Researcher: The target is a DUF3037 domain-containing protein: MQENHLFEYAIVRVVPKVEREEFINVGVILYCPSKKFLGCLFTLNESKLNMMNCQLDMEELKQHLNAFEKICMGAKDGGPIARLDLPSRFRWLTATRSTVLQSSKVHPGLSPDPARMLDHLHRQLVL

The starting design is a 63-residue minibinder: ENLGLTEEDMAESQRESGELIYEFTRKVHEGGLSIEQFKEEVKELDRRDIELFERLKKRAATR

Computed backbone of the complex, before any changes:
């Protein structure tokens, strides 16, 4: 019998400095404590990003995404925050601002399957 | 399946949880937290979020 579990998610966005009301969703991060789940999915639409900001450093952006993913996954080479527990990693990643990447507000939801929900949200909000 | 929670319940959950997260985020941005203090703040945030969700579930069960 599948049980619904509380999860929290945030959208990860690229926000050009000069156009604070415009952004492009580039990923989703999702946390489900009862299932000990923390995951993220990123997809860059480089053509669309270049149209919004042709001066955007795509390599710098990809480096920020890679660092984000390493912290999310708890990778050994992801630095000191990547070594923290799941809740701390989620809260660090979604509280961080003042970079090219910004997190949306954290949204609650219910799902029996956080990995499937992450895929669903990525399709709905990023692709 | 939704534990009896309505869209209004989920919106209330988002609003109240958002206030907790906003306060947490402000503490993080102020700086000065050691790693251990940061972990304690995360534990407190999670505790309060769980209490909020449990209240909403109990309220839905009594409808």
């Amino acid at each position: 019998m599948q049980e619904n579990h509380l999860f929290e998610y945030a959208i990860v966005r690229v926000v050009p400095k000069v156009e604070r009301e415009e952004f492009i969703n580039v990923g989703v991060i999702l946390y489900c404590p009862s299932k000990k789940f923390l995951g993220c999915l990123f997809t860059l639409n480089e053509s669309k990003l270049n149209m919004m900001n042709c001066q955007l450093d795509m390599e710098e952006l990809k480096q920020h995404l890679n660092a984000f993913e390493k912290i999310c996954m708890g990778a050994k080479d992801g630095g000191p925050i990547a070594r923290l527990d799941l809740p701390s990693r989620f809260r660090w990643l979604t509280a961080t601002r003042s970079t090219v990447l910004q997190s949306s507000k954290v949204h609650p939801g219910l799902s029996p399957d956080p990995a499937r929900m992450l895929d669903h949200l990525h399709r709905q909000l990023v692709l | 399946e939704n534990l009896g929670l309505t869209e209004e319940d989920m919106a209330e959950s988002q609003r109240e949880s958002g206030e907790l997260i906003y306060e947490f985020t402000r503490k993080v941005h102020e700086g000065g937290l050691s790693i251990e203090q940061f972990k304690e703040e995360v534990k407190e945030l999670d505790r309060r979020d769980i209490e909020l969700f449990e209240r909403l579930k109990k309220r839905a069960a009594t409808r």

Where does it sit?

Modeller: Its two helices lie across a site with a helical part, including target Leu84, Ser88, Arg91, Trp92 and Ala95, and a strand part, including Leu6, Glu8, Tyr31 and Val106 through Leu110. The structures are computed, and every binding effect is a prediction rather than a measurement.

Researcher: Binder Gln14, in the first helix, hydrogen-bonds to target His107 and rests against it and Pro108. Is binding preserved in the Gln14Met mutant?

Modeller: No, predicted binding is reduced, so Gln14 stays. The mutant has no reliably modelled position on the target, so its contacts can't be read. Possibly this spot prefers a polar side chain.

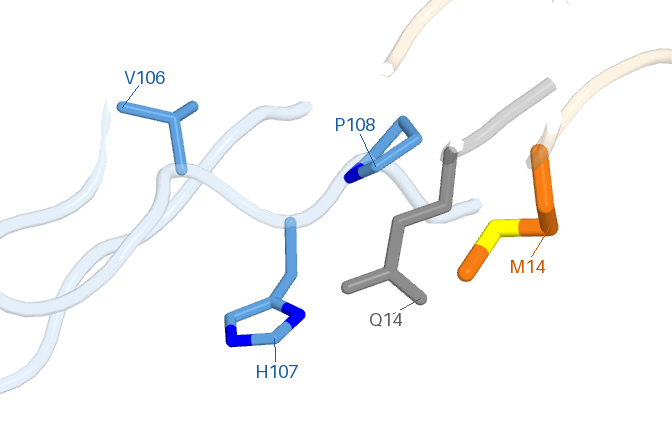
Gln14Met beside target Val106, His107 and Pro108, with the old side chain gray, the new one orange and target residues blue. Only one of the repeated predictions is pictured each time, with dashes for its possible hydrogen bonds; the description keeps to bonds found in a majority of the models.

Researcher: My colleague thinks Gln14Glu, replacing that same partner of target His107 and Pro108, binds more poorly than the starting design. Is that true?

Modeller: No, it is predicted to bind more strongly and becomes the best design so far. Glutamate keeps the hydrogen bond and the same packing, so the contacts alone don't explain the gain.

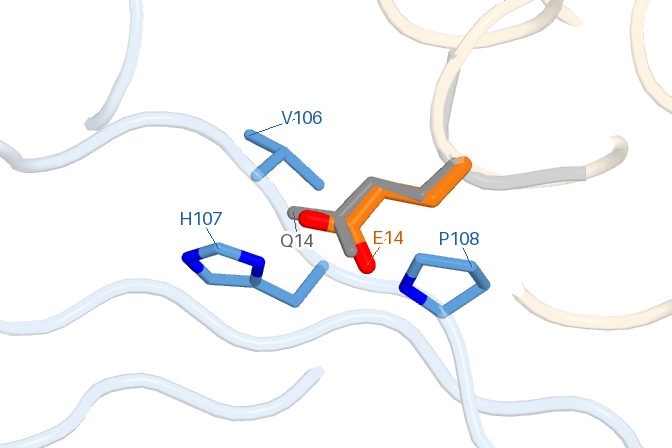
Gln14Glu with target Val106, His107 and Pro108.

Researcher: In the binder's second helix, Asp49 forms a salt bridge with target Arg91 but lies near the negative Glu8. Is binding gained or reduced with Asp49Ile?

Modeller: Gained, by a large predicted margin, and the substitution is carried forward. Isoleucine gives up the salt bridge and lies against Glu8, while binder Asp46 now presses on target Tyr31 and comes near Glu8 itself. Removing the repulsion at position 49 probably outweighs the lost bridge, especially as Asp46 also pairs with Arg91.

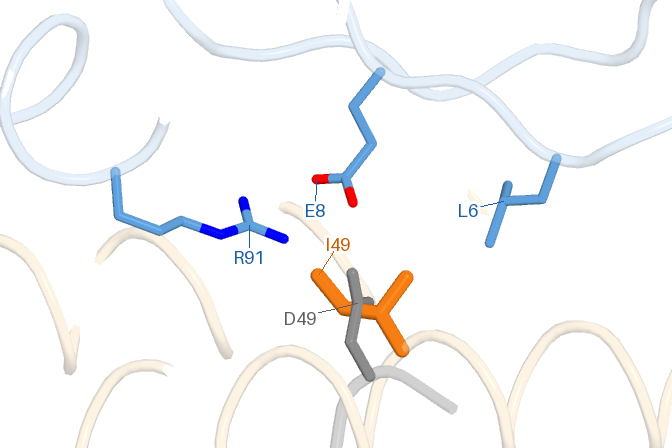
Asp49Ile with target Leu6, Glu8 and Arg91.

Researcher: One turn along, binder Phe53 covers target Leu6 and Leu110. Is Phe53Leu neutral for binding?

Modeller: No, it's predicted to be detrimental, so phenylalanine stays. Leucine reaches both target residues, but the broader aromatic ring probably covers this hydrophobic patch more fully.

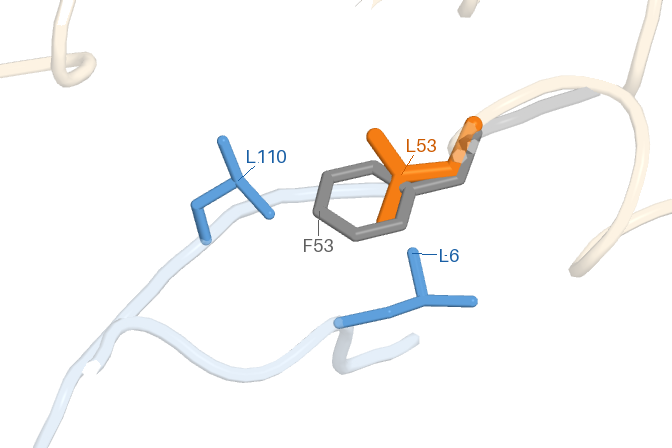
Phe53Leu with target Leu6 and Leu110.

Researcher: Glu1, in the binder's opening loop, has a backbone hydrogen bond to target Asn4. How does Glu1Leu alter the interaction?

Modeller: It leaves the predicted interaction about the same and isn't kept. Leu1 only grazes Asn4, while binder Leu5 picks up target Leu110. The loop may simply exchange one modest contact for another.

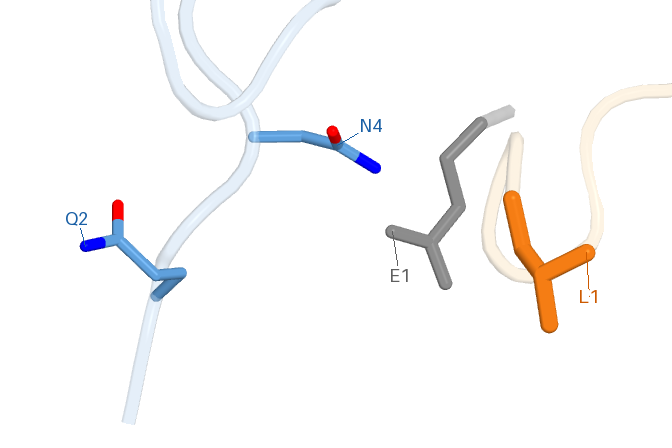
Glu1Leu with target Gln2 and Asn4.

Researcher: Phe38, in the binder's second helix, nestles among target Leu84, Ser88, Arg91 and Trp92. Is binding preserved with Phe38Met?

Modeller: No, computed binding falls, and Phe38 is retained. Methionine makes only glancing contact with Leu84, Ser88 and Trp92 and loses Arg91. A slim, flexible chain seems unable to fill the space that the flat ring occupies.

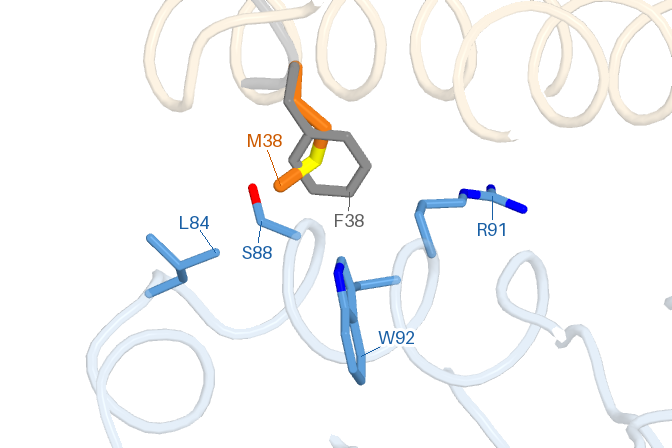
Phe38Met with target Leu84, Ser88, Arg91 and Trp92.

Researcher: Ser13, in the binder's first helix, scarcely reaches target Pro108. My colleague expects Ser13Leu to bind more poorly than the best design so far. Do you agree?

Modeller: No, modelled binding is stronger, and Leu13 joins Glu14 and Ile49. Leucine settles against the proline ring, probably burying nonpolar surface that the small serine leaves open. Other contacts shift too: binder Met10 gains target Leu110, while binder Glu14 and Ile49 lose their close packing with target His107 and Glu8, respectively.

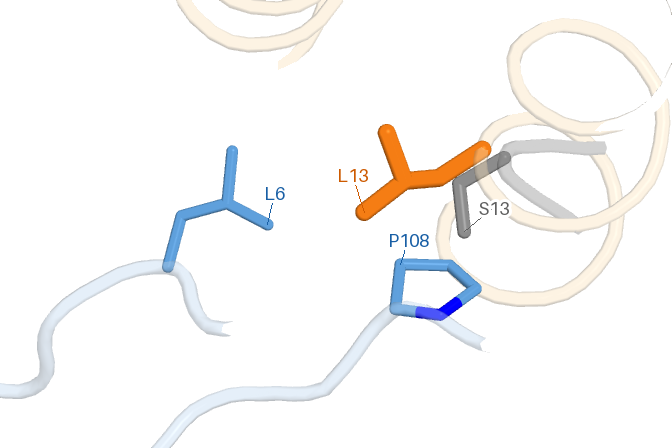
Ser13Leu with target Leu6 and Pro108.

Researcher: Further along that helix, binder Phe24 leans on target Arg91 and Ala95. Is binding gained or reduced with Phe24Val?

Modeller: Neither; the prediction is essentially unchanged, and Phe24 stays. Valine makes no lasting contact with the target, which suggests that this ring contributes less than its contacts imply.

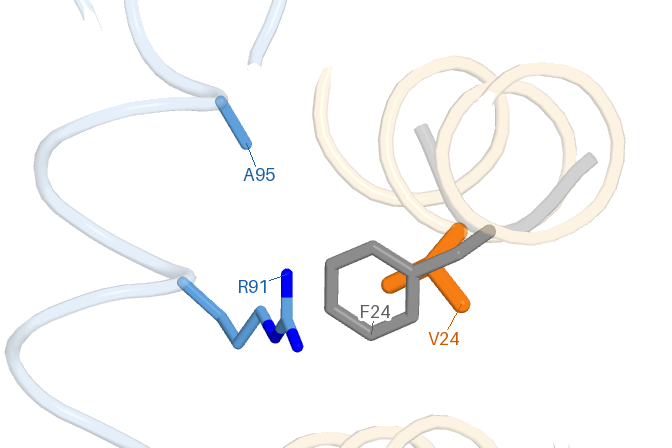
Phe24Val with target Arg91 and Ala95.

Researcher: Lys39, in the binder's second helix, lies against target Leu84. Is Lys39Ser a neutral change?

Modeller: Yes, neutral in the prediction, so it isn't adopted. Serine just brushes target Leu84 and Ser88, and binder His29 gains contact with target Arg97. The lysine's long chain appears dispensable.

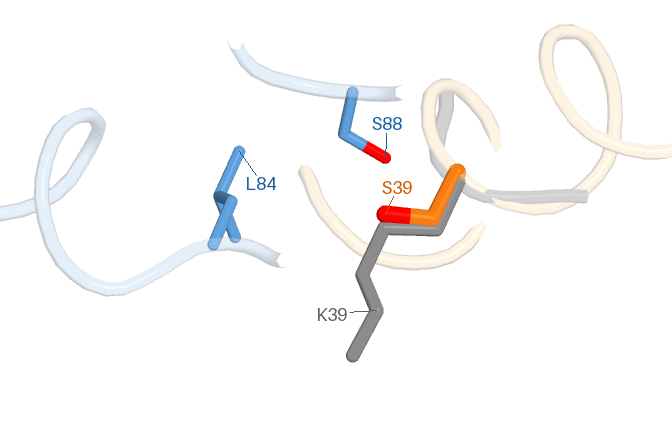
Lys39Ser with target Leu84 and Ser88.

Researcher: Met10, in the binder's first helix, now rests on target Leu110. What does Met10Ile do to the interaction?

Modeller: Its computed strength hardly moves, and methionine remains. The shorter, branched isoleucine only skims Leu110, so close contact from this position seems to add little.

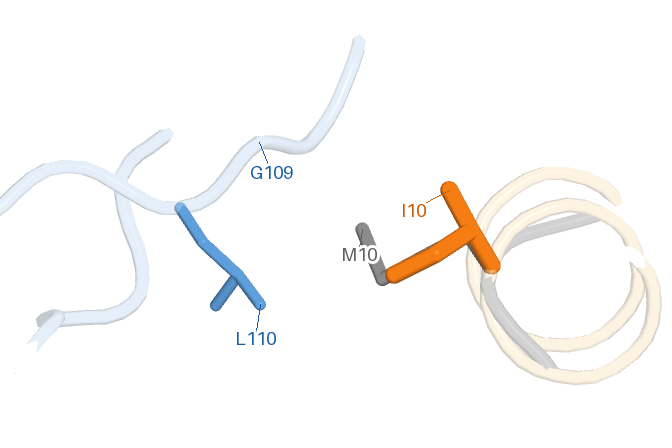
Met10Ile with target Gly109 and Leu110.

Researcher: In the best design so far, the binder's loop residue Leu3 sits against target Asn4. Is binding preserved in the Leu3Thr mutant?

Modeller: Yes, predicted binding is essentially preserved, though the substitution isn't kept. Threonine has faint contact with target Asn4 and Leu110, and binder Asn2 loses its packing with Leu110. Again, the loop's exact contacts appear to matter little.

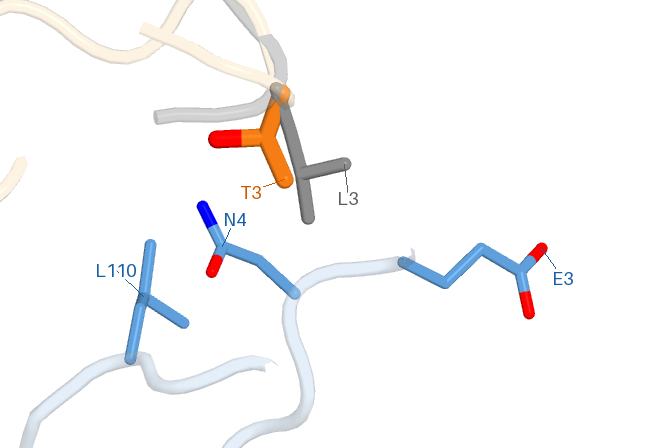
Leu3Thr with target Glu3, Asn4 and Leu110.

Researcher: Binder Ile49 now only lightly touches target Leu6, Glu8 and Arg91. Is it true, as my colleague suspects, that Ile49Tyr weakens binding?

Modeller: No, modelled binding is comparable, and isoleucine stays. Tyrosine fits more closely against Leu6 and Glu8, and binder His29 gains target Arg97, but binder Asp46 loses its packing with target Tyr31. That two such different uncharged residues perform alike suggests that shedding aspartate's charge matters more than shape.

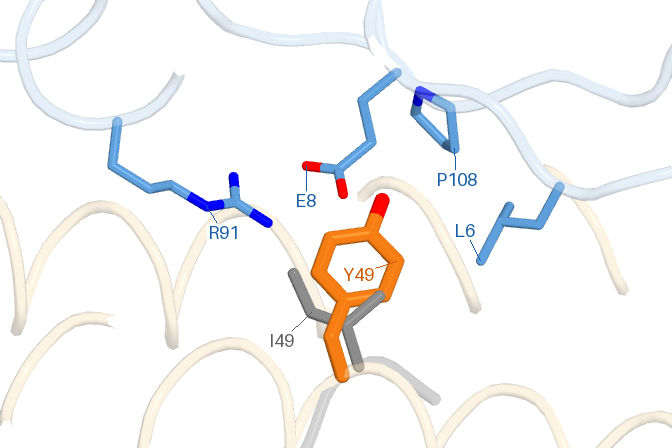
Ile49Tyr with target Leu6, Glu8, Arg91 and Pro108.

Researcher: Thr62, at the far end of the binder's second helix, has no persistent contact with the target. Is binding gained or reduced with Thr62Asn?

Modeller: Neither, by the prediction, so threonine remains. Asparagine doesn't engage the target either, as expected for a polar swap away from the interface.

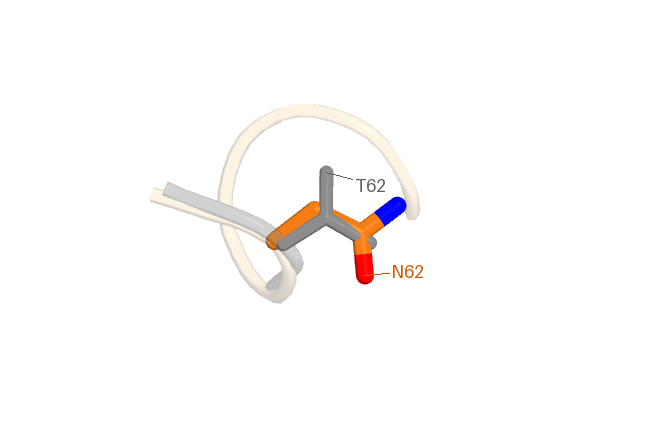
Thr62Asn, with no target residue near enough to be drawn.

Researcher: Early in that helix, binder Ile35 grazes target Ile81 and Leu84. Is Ile35Met neutral as far as binding goes?

Modeller: Yes, it's predicted to be neutral and isn't carried forward. Methionine makes firmer contact with Leu84, but perhaps buries too little extra surface to help.

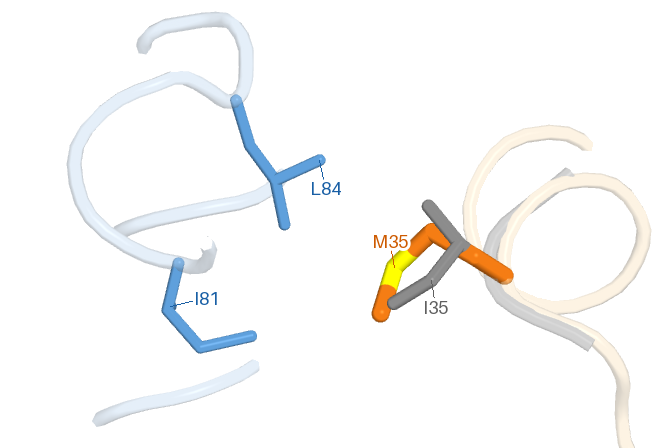
Ile35Met with target Ile81 and Leu84.

Researcher: Binder Glu14 still hydrogen-bonds to target His107 and lies against Pro108. Tell me how Glu14Arg alters the interaction.

Modeller: It leaves predicted binding about the same, and glutamate stays. Arginine keeps the Pro108 contact without the hydrogen bond, so neither that bond nor a negative charge seems essential in this design. A preference for long, strongly polar side chains would fit all the mutants here, but the contacts don't establish it.

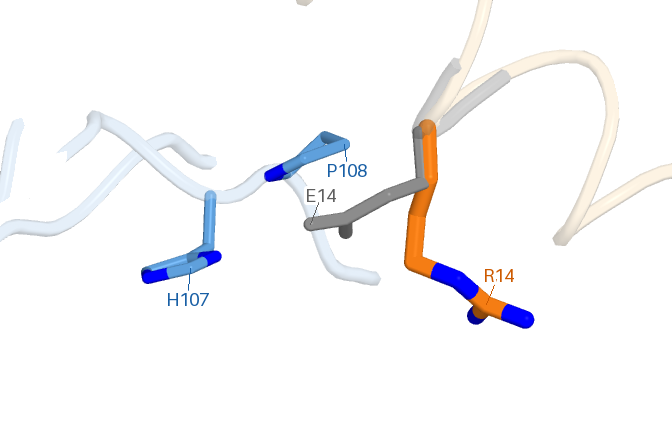
Glu14Arg with target His107 and Pro108.

Researcher: Ile21, in the binder's first helix, makes a hydrophobic contact with target Val106. Is binding preserved with Ile21Asn?

Modeller: Yes, it's essentially preserved in the prediction, and Ile21 stays. Asparagine still meets Val106 and adds hydrogen bonds to target Glu8 and Arg91. Binder His29 also gains packing and a hydrogen bond with target Arg97, and binder Ile49 closes on Glu8 again. The new bonds may only repay the cost of stripping water from the polar groups.

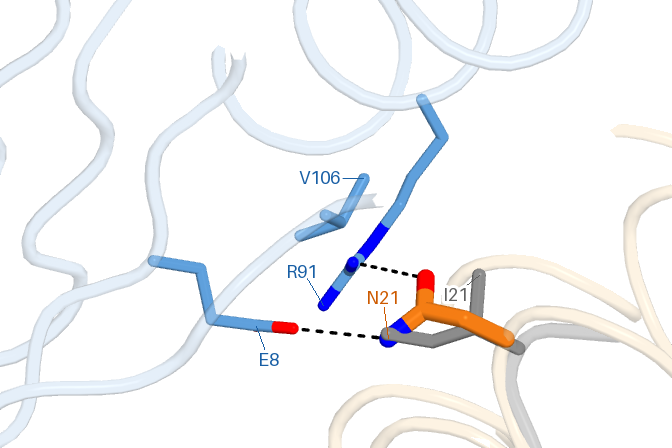
Ile21Asn with target Glu8, Arg91 and Val106.

Researcher: Which design is best overall?

Modeller: The one combining Ser13Leu, Gln14Glu and Asp49Ile. It ranks far above the starting design in predicted binding, and its interface is modelled with confidence.

Its sequence is: ENLGLTEEDMAELERESGELIYEFTRKVHEGGLSIEQFKEEVKELDRRIIELFERLKKRAATR

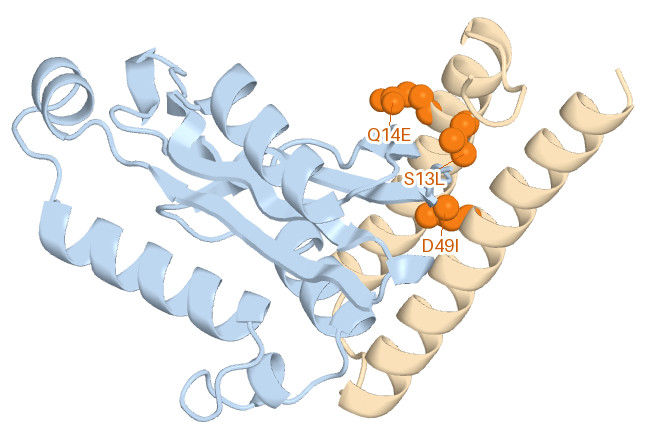
The whole final complex, with the target pale blue, the binder pale orange and side chains that differ from the start as orange spheres.

Researcher: What does this target want from a binder?

Modeller: The predictions favor aromatic rings at two positions on the binder's second helix: Phe38 among target Leu84, Ser88, Arg91 and Trp92, and Phe53 over Leu6 and Leu110. They also favor an uncharged residue such as isoleucine or tyrosine at binder position 49, beside target Glu8. Binder Asp46 bonds with target Tyr31 and Arg91, and binder Val42 and Leu45 also lie against that arginine, though no mutant tests those positions.

On the first helix, they favor a hydrophobic leucine at 13 against target Pro108, and a long charged residue, glutamate or arginine, at 14. Binder positions 1, 3, 10, 21, 24, 35, 39 and 62 each tolerate the substitution tried, which need not hold if those substitutions are combined.

The predictions argue against aspartate at 49, methionine at 14, and trading the rings at 38 and 53 for smaller nonaromatic chains. They also caution against judging a design by its contacts alone, since added hydrogen bonds can leave computed binding unchanged, while a large gain comes from a substitution that gives up a salt bridge.